Design review of a minibinder against a Mucilaginibacter PepSY-like protein

The site on this beta-lactamase-inhibitor-like, PepSY-like protein from Mucilaginibacter posed a mixed chemical problem. Leucine-rich helical surface lay alongside polar, glycine-containing loops and a helix bearing tyrosines and lysines. A binder at such a site has to cover nonpolar side chains while finding partners for any polar groups that it shields from water.

Target sequence: MKILLMLALLCGLPYCLKAQDPTLGKTKEQIRALIKPNSGIKLSAGESSDTLSMDGGLQTVMYYKNNICYTSKSVMPLKYIDYVTKKMTADSYKKVSDSVWLTSSGKIKVEITVDKNRQQFFVKTSLAGAGNPD

Starting minibinder, 84 residues: GKELDKKIKKFLKTIAKKGGQQALEILVMALKEDPSEPMKEFFKDYLKNSKGNILKKFGFSDDDLDDIAEFVVKNADEVLKLIQ

Predicted complex (target, then binder):
Amino acid sequence: MKILLMLALLCGLPYCLKAQDPTLGKTKEQIRALIKPNSGIKLSAGESSDTLSMDGGLQTVMYYKNNICYTSKSVMPLKYIDYVTKKMTADSYKKVSDSVWLTSSGKIKVEITVDKNRQQFFVKTSLAGAGNPD
Amino acid sequence: GKELDKKIKKFLKTIAKKGGQQALEILVMALKEDPSEPMKEFFKDYLKNSKGNILKKFGFSDDDLDDIAEFVVKNADEVLKLIQ
């Protein structure tokens, strides 16, 4: 069903803040199989990462280790940051520092960073205990 | 009105036919799940920034974006069937 792909592309929006990021723990092949050609979603395939881009500027990078997605990073216009952070609080994520939340299970970490020069922010979701990709 | 609704449906079908079906499905589903003002703003920004040529072809102005977003919120299931 297409719902899982849709949640993956909205990482940092309400659908990505539910119990588990739909890309974490998936294989490269599972994620790539969800993208149809000429669908308004562009896949830029790489050796250790894939980039999904949607018209209108939404972009998500999935990072792989041993063919498994262990981190995904979404970029969004800065004007949405208050909405995203309010949704995480409303969805019972625990804020553990100024820029980091954990799911109630502690298994998923969400990190928010800001690029004021580009007027963007990044939402990075990862399996807790995973290494930082950059 | 009814004439505006027909125009909006034709506009959304045109986006889907020009290769934007999966992206549009994502945004309509997002609005169905959370019809908040930030989600409506995101949807309107998507149309304005990426579908400007189609908006112009249909004679839609920035003021019409509110009507399009509200139509999608109220009729999300019909829109999803329409654009598939």

All structures and effects on binding described here were computed rather than measured. Every mutation was in the binder, and residues belong to the binder unless marked as the target's. Each variant was compared with the parent sequence, meaning the best design up to that point.

1. Relative to the parent sequence, Q22M, A23V and E41K together were predicted to bind far worse. The variant could not be placed reliably on the target. In the parent, Q22 hydrogen-bonded to target S39 and the backbone of target L34 and K36, A23 lay against target G40 and M54, and E41 formed a salt bridge with target K79. Losing the amide, crowding the loop or reversing the charge could each have contributed.

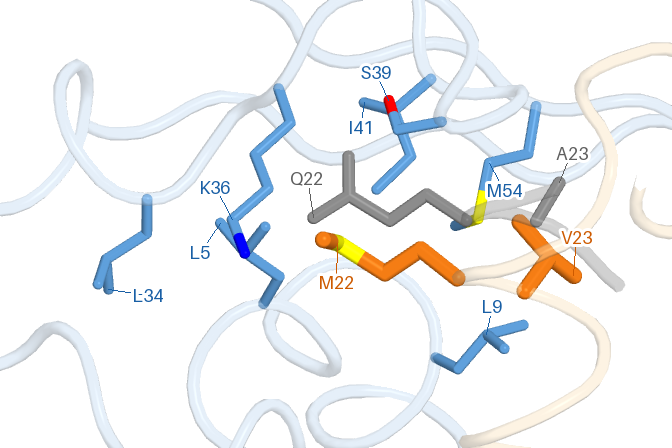
Q22M and A23V near target L34, K36, S39 and M54, with old side chains in gray, new ones in orange and target residues in blue. These views use one predicted model apiece and draw its polar contacts as dashes; some don't hold up in repeat predictions, and the text doesn't count them.

2. With G20Q, the binder was predicted to hold the target more avidly. G20 had only grazed target N38, S39 and G40, and Q20 similarly skimmed target S39, G40 and D55. Nearby, Q22 gained contact with target K36, while G19 lost a backbone hydrogen bond to target S39. Glutamine favors helices more than glycine does, so it may have steadied the start of helix 2. The mutation was carried forward.

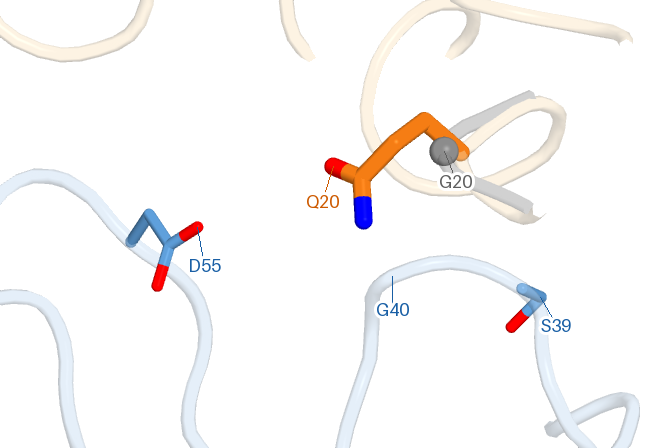
G20Q beside target S39, G40 and D55.

3. For predicted binding, D34E was harmful. In the loop after helix 2, D34 had hydrogen-bonded to target Y83. The longer glutamate kept that bond and added a salt bridge with target K87. These contacts did not explain the decline, and aspartate was retained.

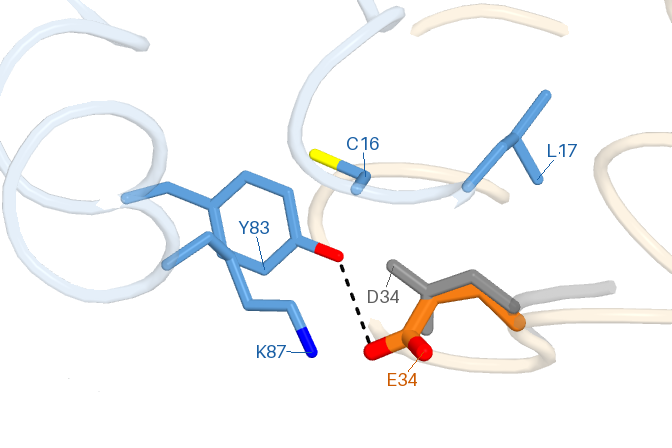
D34E with target C16, L17, Y83 and K87.

4. This variant carried K9L, T14D, M29Y and Y46W; computed affinity increased over the parent sequence. Positions 9 and 14, in helix 1, had no lasting target contact before or after. Y29 in helix 2 still rested on target L4, and W46 in helix 3 still met target D55. The larger aromatic groups may have covered those surfaces better, although an indirect effect from helix 1 was also possible. All four mutations were kept.

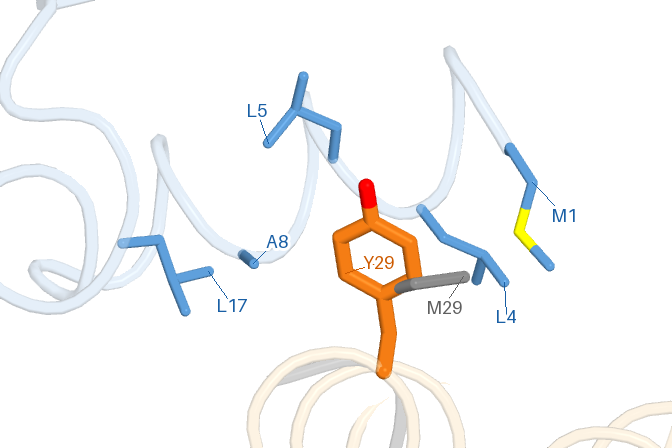
M29Y near target M1, L4, L5 and A8.

5. Q21K, Y29M, W46F and Q84N amounted to a large predicted setback. Position 21 lost its backbone hydrogen bond to target S39. M29 stayed on target L4, F46 met target M54 and D55, and the terminal residue remained outside the interface. E41 gained contact with target Y80, but S50 and K51 both let go of target D55. Weaker attachment to these target loops was a plausible cause, though no single mutation could be blamed.

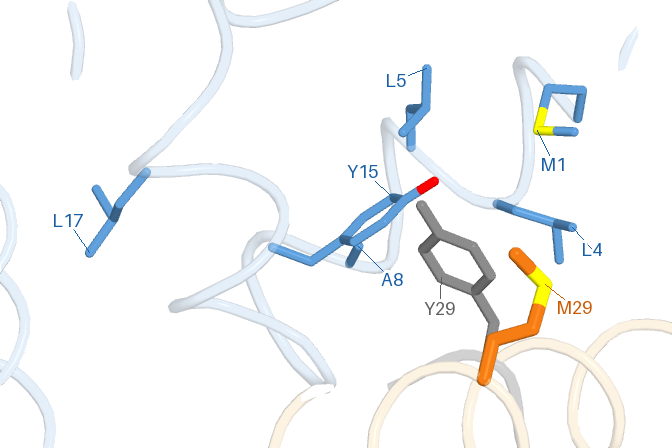
Y29M with target M1, L4, L5 and Y15.

6. With L27I, D34N and S50E engineered in, the target was expected to find the binder a much looser partner. No dependable arrangement of the complex emerged. In the parent, L27 lay against target M54, D34 hydrogen-bonded to target Y83, and S50 touched target D55. Glutamate at 50 may have repelled that aspartate, but the altered branching at 27 and the lost charge at 34 were also candidates.

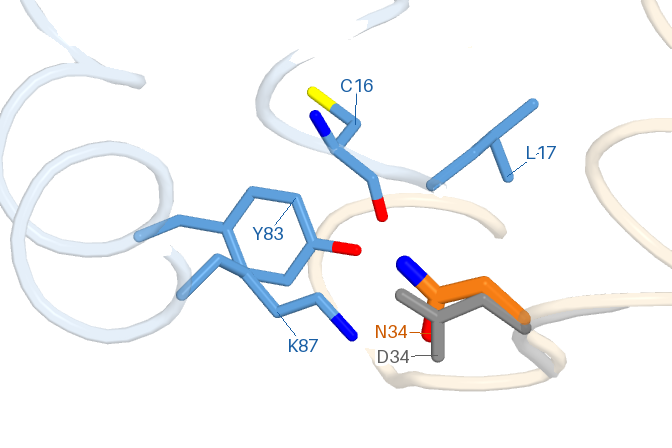
D34N overlaid on the parent's pose, with target C16, L17, Y83 and K87.

7. Compared with the parent sequence, Q20Y, Q21R and E41V were predicted to bind worse. Y20 settled against target G40, and G19 regained its backbone hydrogen bond to target S39, but position 21 lost its own bond to that serine. V41 only brushed target Y80, as glutamate had, while D45 lost its hydrogen bond to that tyrosine. The polar losses may have outweighed the gains.

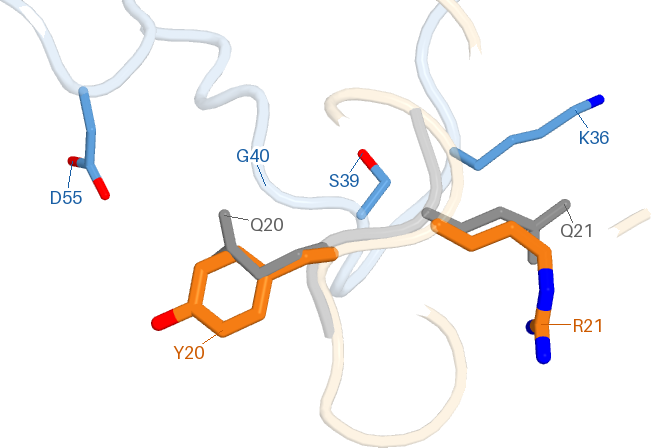
Q20Y and Q21R beside target K36, S39, G40 and D55.

8. With K6E, Y29Q and S50N, the modelled binder held the target less avidly. Position 6 remained outside the interface, and N50 turned a simple contact with target D55 into a hydrogen bond. Q29, however, gave up the tyrosine's contact with target L4. A polar amide is a poor cover for leucine, which suggested a cause without isolating it.

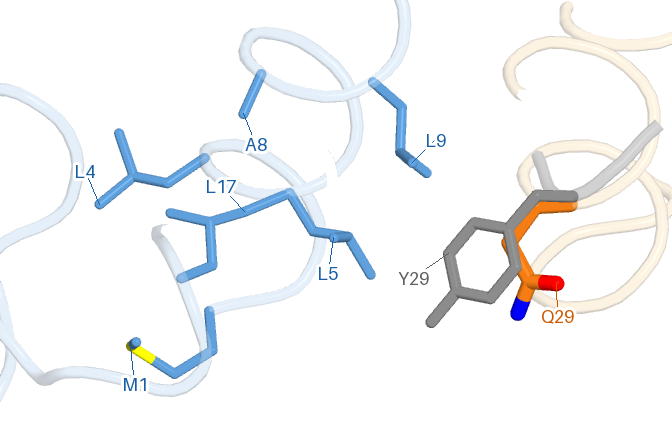
Y29Q near target M1, L4, L5 and A8.

9. For predicted binding, F42M was inconsequential. From helix 3, F42 had contacted target M54, G56, L58 and Y80. M42 instead lay against target M76, Y80 and Y83, with its backbone hydrogen-bonded to target Y80. A30 also reached target Y15, and S50 hydrogen-bonded to target D55. The flexible methionine apparently traded one nonpolar patch for a comparable one, and the parent stayed unchanged.

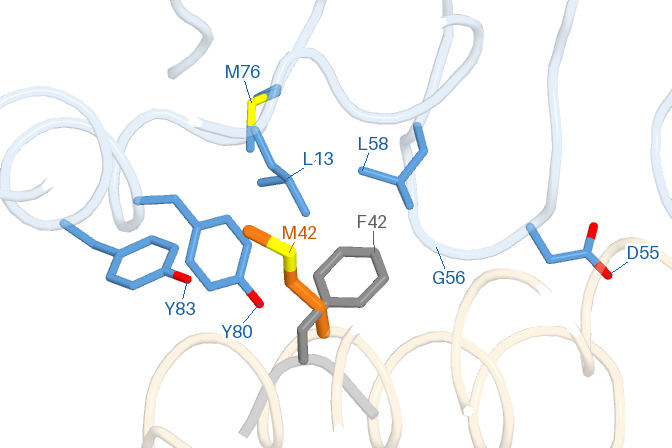
F42M among target L58, M76, Y80 and Y83.

10. This variant introduced I26L, L27K and E33P into helix 2; computed affinity fell far below that of the parent sequence. Its position on the target was too uncertain to assign contacts. Previously, I26 had met target L7 and I41, L27 had met target M54, and E33 had lightly touched target L17. Lysine put a charge at a nonpolar contact, and proline removed a backbone hydrogen-bond donor from the helix. Either could have been disruptive, as could the change of shape at 26.

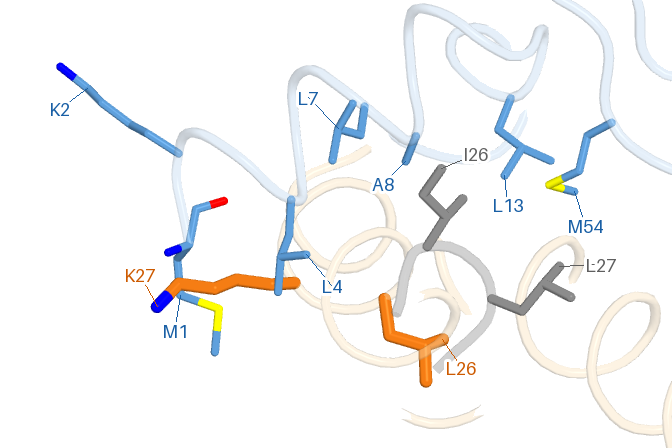
L27K and I26L overlaid on the parent's pose, with target L4, L7, A8 and M54.

11. Taken together, A23S, K32R, F42W and Q84V were a major predicted setback. S23 preserved alanine's contacts with target S39, G40 and M54, R32 reached target M1, and position 84 stayed free of the target. W42 kept target L58 and Y80 but exchanged target M54 and G56 for L13 and M76. The contacts offered no clear explanation, although burying a hydroxyl at 23 or fitting an indole at 42 might have been costly.

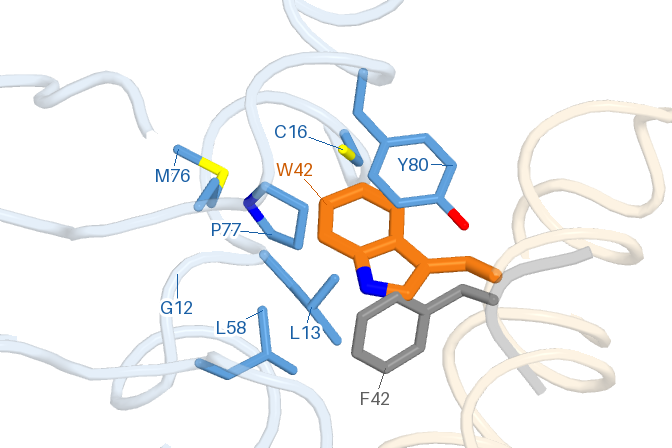
F42W among target L13, L58, M76 and Y80.

12. Given K32R, E33G and D34E, the binder was expected to be a looser partner. R32 and G33 made only glancing contact with target Y15. E34 again bonded to target Y83 and K87, and S36 gained a hydrogen bond to target Y83. Meanwhile, Q22 lost its packing against target K36, and Y29 left target L4. D34E had been unfavorable alone in variant 3, and glycine may also have loosened the end of helix 2.

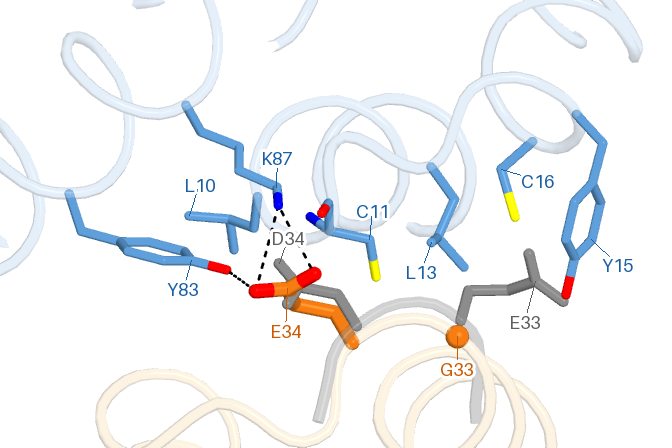
D34E and E33G with target Y15, C16, Y83 and K87.

13. Relative to the parent sequence, E25Q, F42M and S50G were predicted to bind better. E25 had lacked a stable contact, whereas neutral Q25 rested on target L4. M42 engaged target Y80 and Y83 in place of phenylalanine's patch, and G50 released target D55. I26 gained target C11, while A23 lost target M54. Because F42M alone had been neutral, the gain probably involved the other mutations or the combination, with removal of a charge beside the target's leucines one plausible reason. All three were carried forward.

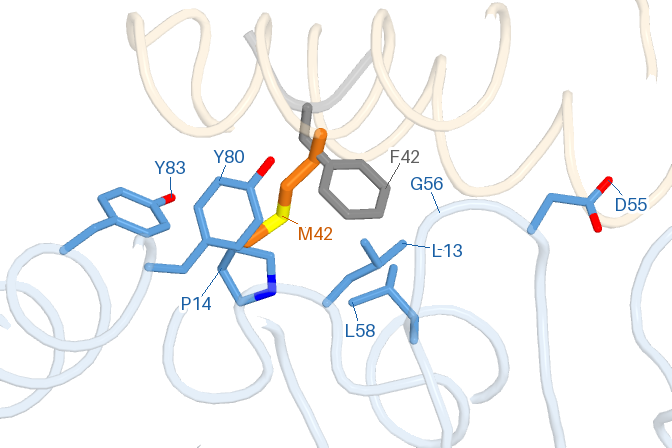
F42M near target G56, L58, Y80 and Y83.

14. With Q22S, Y29F, D34N and M42L, the binder was predicted to bind less avidly. The short S22 kept its backbone bond to target S39 but lost glutamine's hydrogen bonds to the backbone of target L34 and K36. F29 no longer covered target M1, L4 and L5. N34 kept its bond to target Y83 and reached the backbone of target C16, but lacked the salt bridge that D34 made with target K87 in this parent. L42 contacted target L13, L58 and Y80. The losses at 22, 29 and 34 could all have mattered.

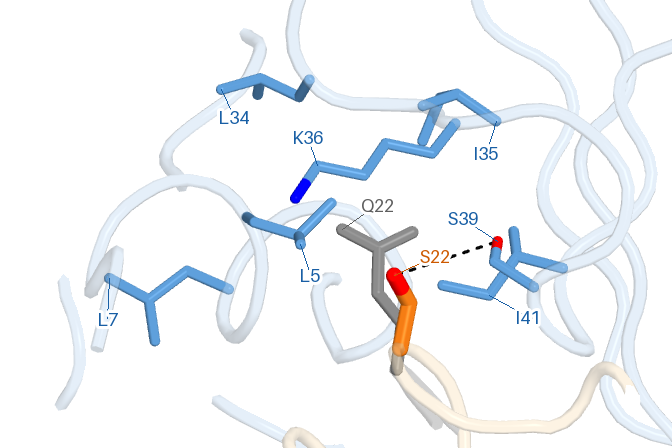
Q22S beside target L34, I35, K36, S39 and I41.

15. For computed binding, L80T made little difference. L80, in helix 5, had only brushed target L4, and threonine made no persistent contact. The position seemed too peripheral for the lost nonpolar surface to matter, and leucine stayed in the parent.

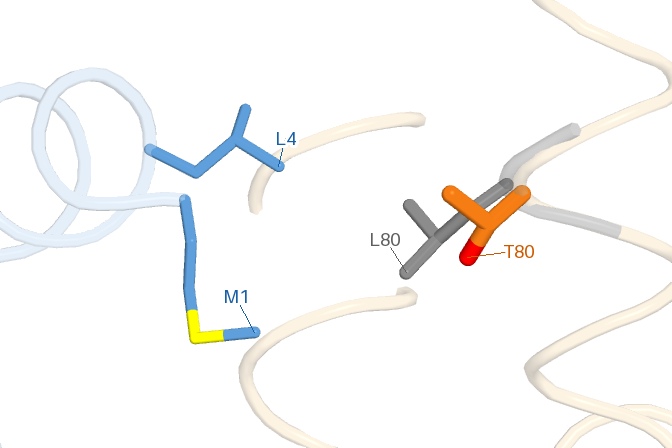
L80T with target M1 and L4.

16. This variant carried I26Y alone; predicted affinity decreased relative to the parent sequence. Isoleucine had fitted among target L7, A8, C11 and M54. Tyrosine instead met target M6, L7 and L10, while Y29 picked up target I3 and L7. The ring was probably too large for the space between the target's N-terminal helix and its M54, so the new contacts did not compensate. Isoleucine was retained.

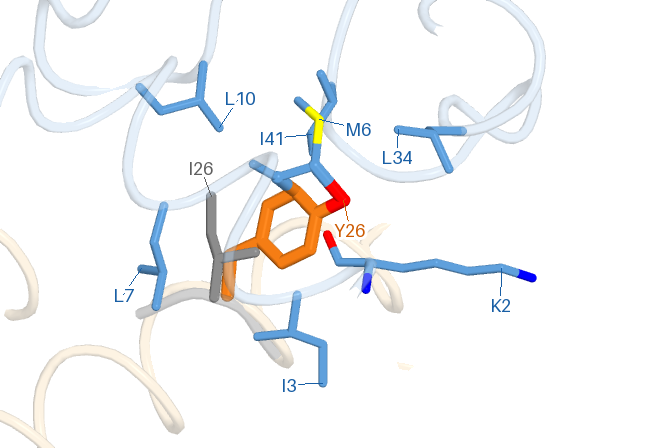
I26Y near target M6, L7, L10 and I41.

17. L82A was a neutral change in the predictions. Neither side chain at this helix 5 position made lasting contact with the target. Y29, A30 and E33 all gained contact with target Y15 without evident benefit, and the mutation was not adopted.

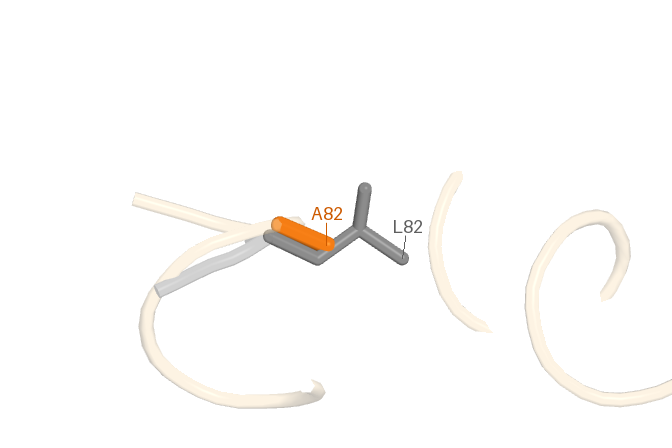
L82A, with no target residue near enough to be drawn.

18. With G19N, K32Y, D45L and L80F built in, the target was expected to find the binder a looser partner. N19 kept the backbone bond to target G40 and added contact with target N38, Y32 stayed clear of the target, and F80 rested on target L4. L45 touched target G56 but gave up aspartate's salt bridge to target K79 and hydrogen bond to target Y80. D34 also lost its salt bridge to target K87. Added contacts, including A23 with target M54, apparently did not repay these polar losses, though the mutations were not tested separately.

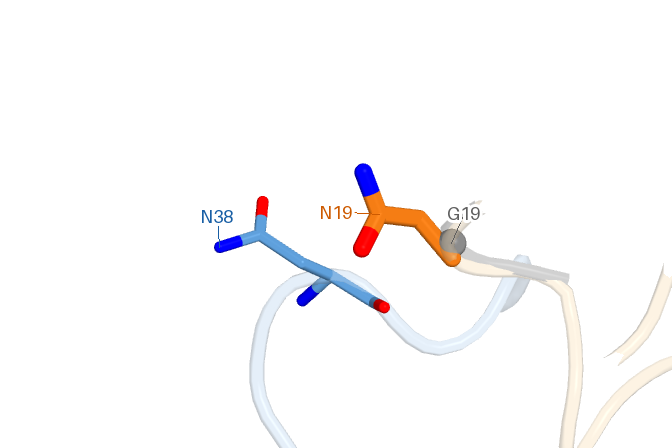
G19N beside target N38.

The best design overall was variant 13, which was predicted to bind far better than the start and had a confidently modelled interface. It carried K9L, T14D, G20Q, E25Q, M29Y, F42M, Y46W and S50G.

Final sequence: GKELDKKILKFLKDIAKKGQQQALQILVYALKEDPSEPMKEMFKDWLKNGKGNILKKFGFSDDDLDDIAEFVVKNADEVLKLIQ

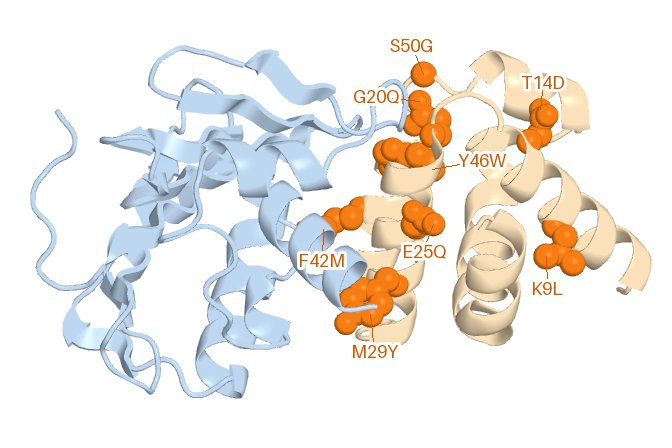
The final complex, with the target in pale blue, the binder in pale orange and side chains that differ from the start as orange spheres.

At the target's S39 and G40 loop, the predictions favored backbone hydrogen bonds from binder positions 19 and 21 to 23. They favored glutamine over glycine at 20, and the best design kept a long amide at 22 to reach the target backbone, with a small alanine at 23. Against the target's N-terminal helix and M54, the preferred surface was uncharged: glutamine at 25, aliphatic side chains at 26 and 27, and tyrosine at 29.

Along target K79, Y80, Y83 and K87, the predictions favored aspartates at 34 and 45 around a nonpolar residue at 42, where methionine and phenylalanine performed alike. W46 and the positively charged K51 met target D55, while positions 80 and 82 tolerated smaller residues.

The clearest changes to avoid were tyrosine at 26 and glutamate at 34, each predicted to weaken binding alone. Replacing Q21, Q22, A23, L27, Y29 or D45 was disfavored only in combination with other mutations, so those warnings were less certain. An added contact, even a salt bridge, did not reliably improve predicted binding.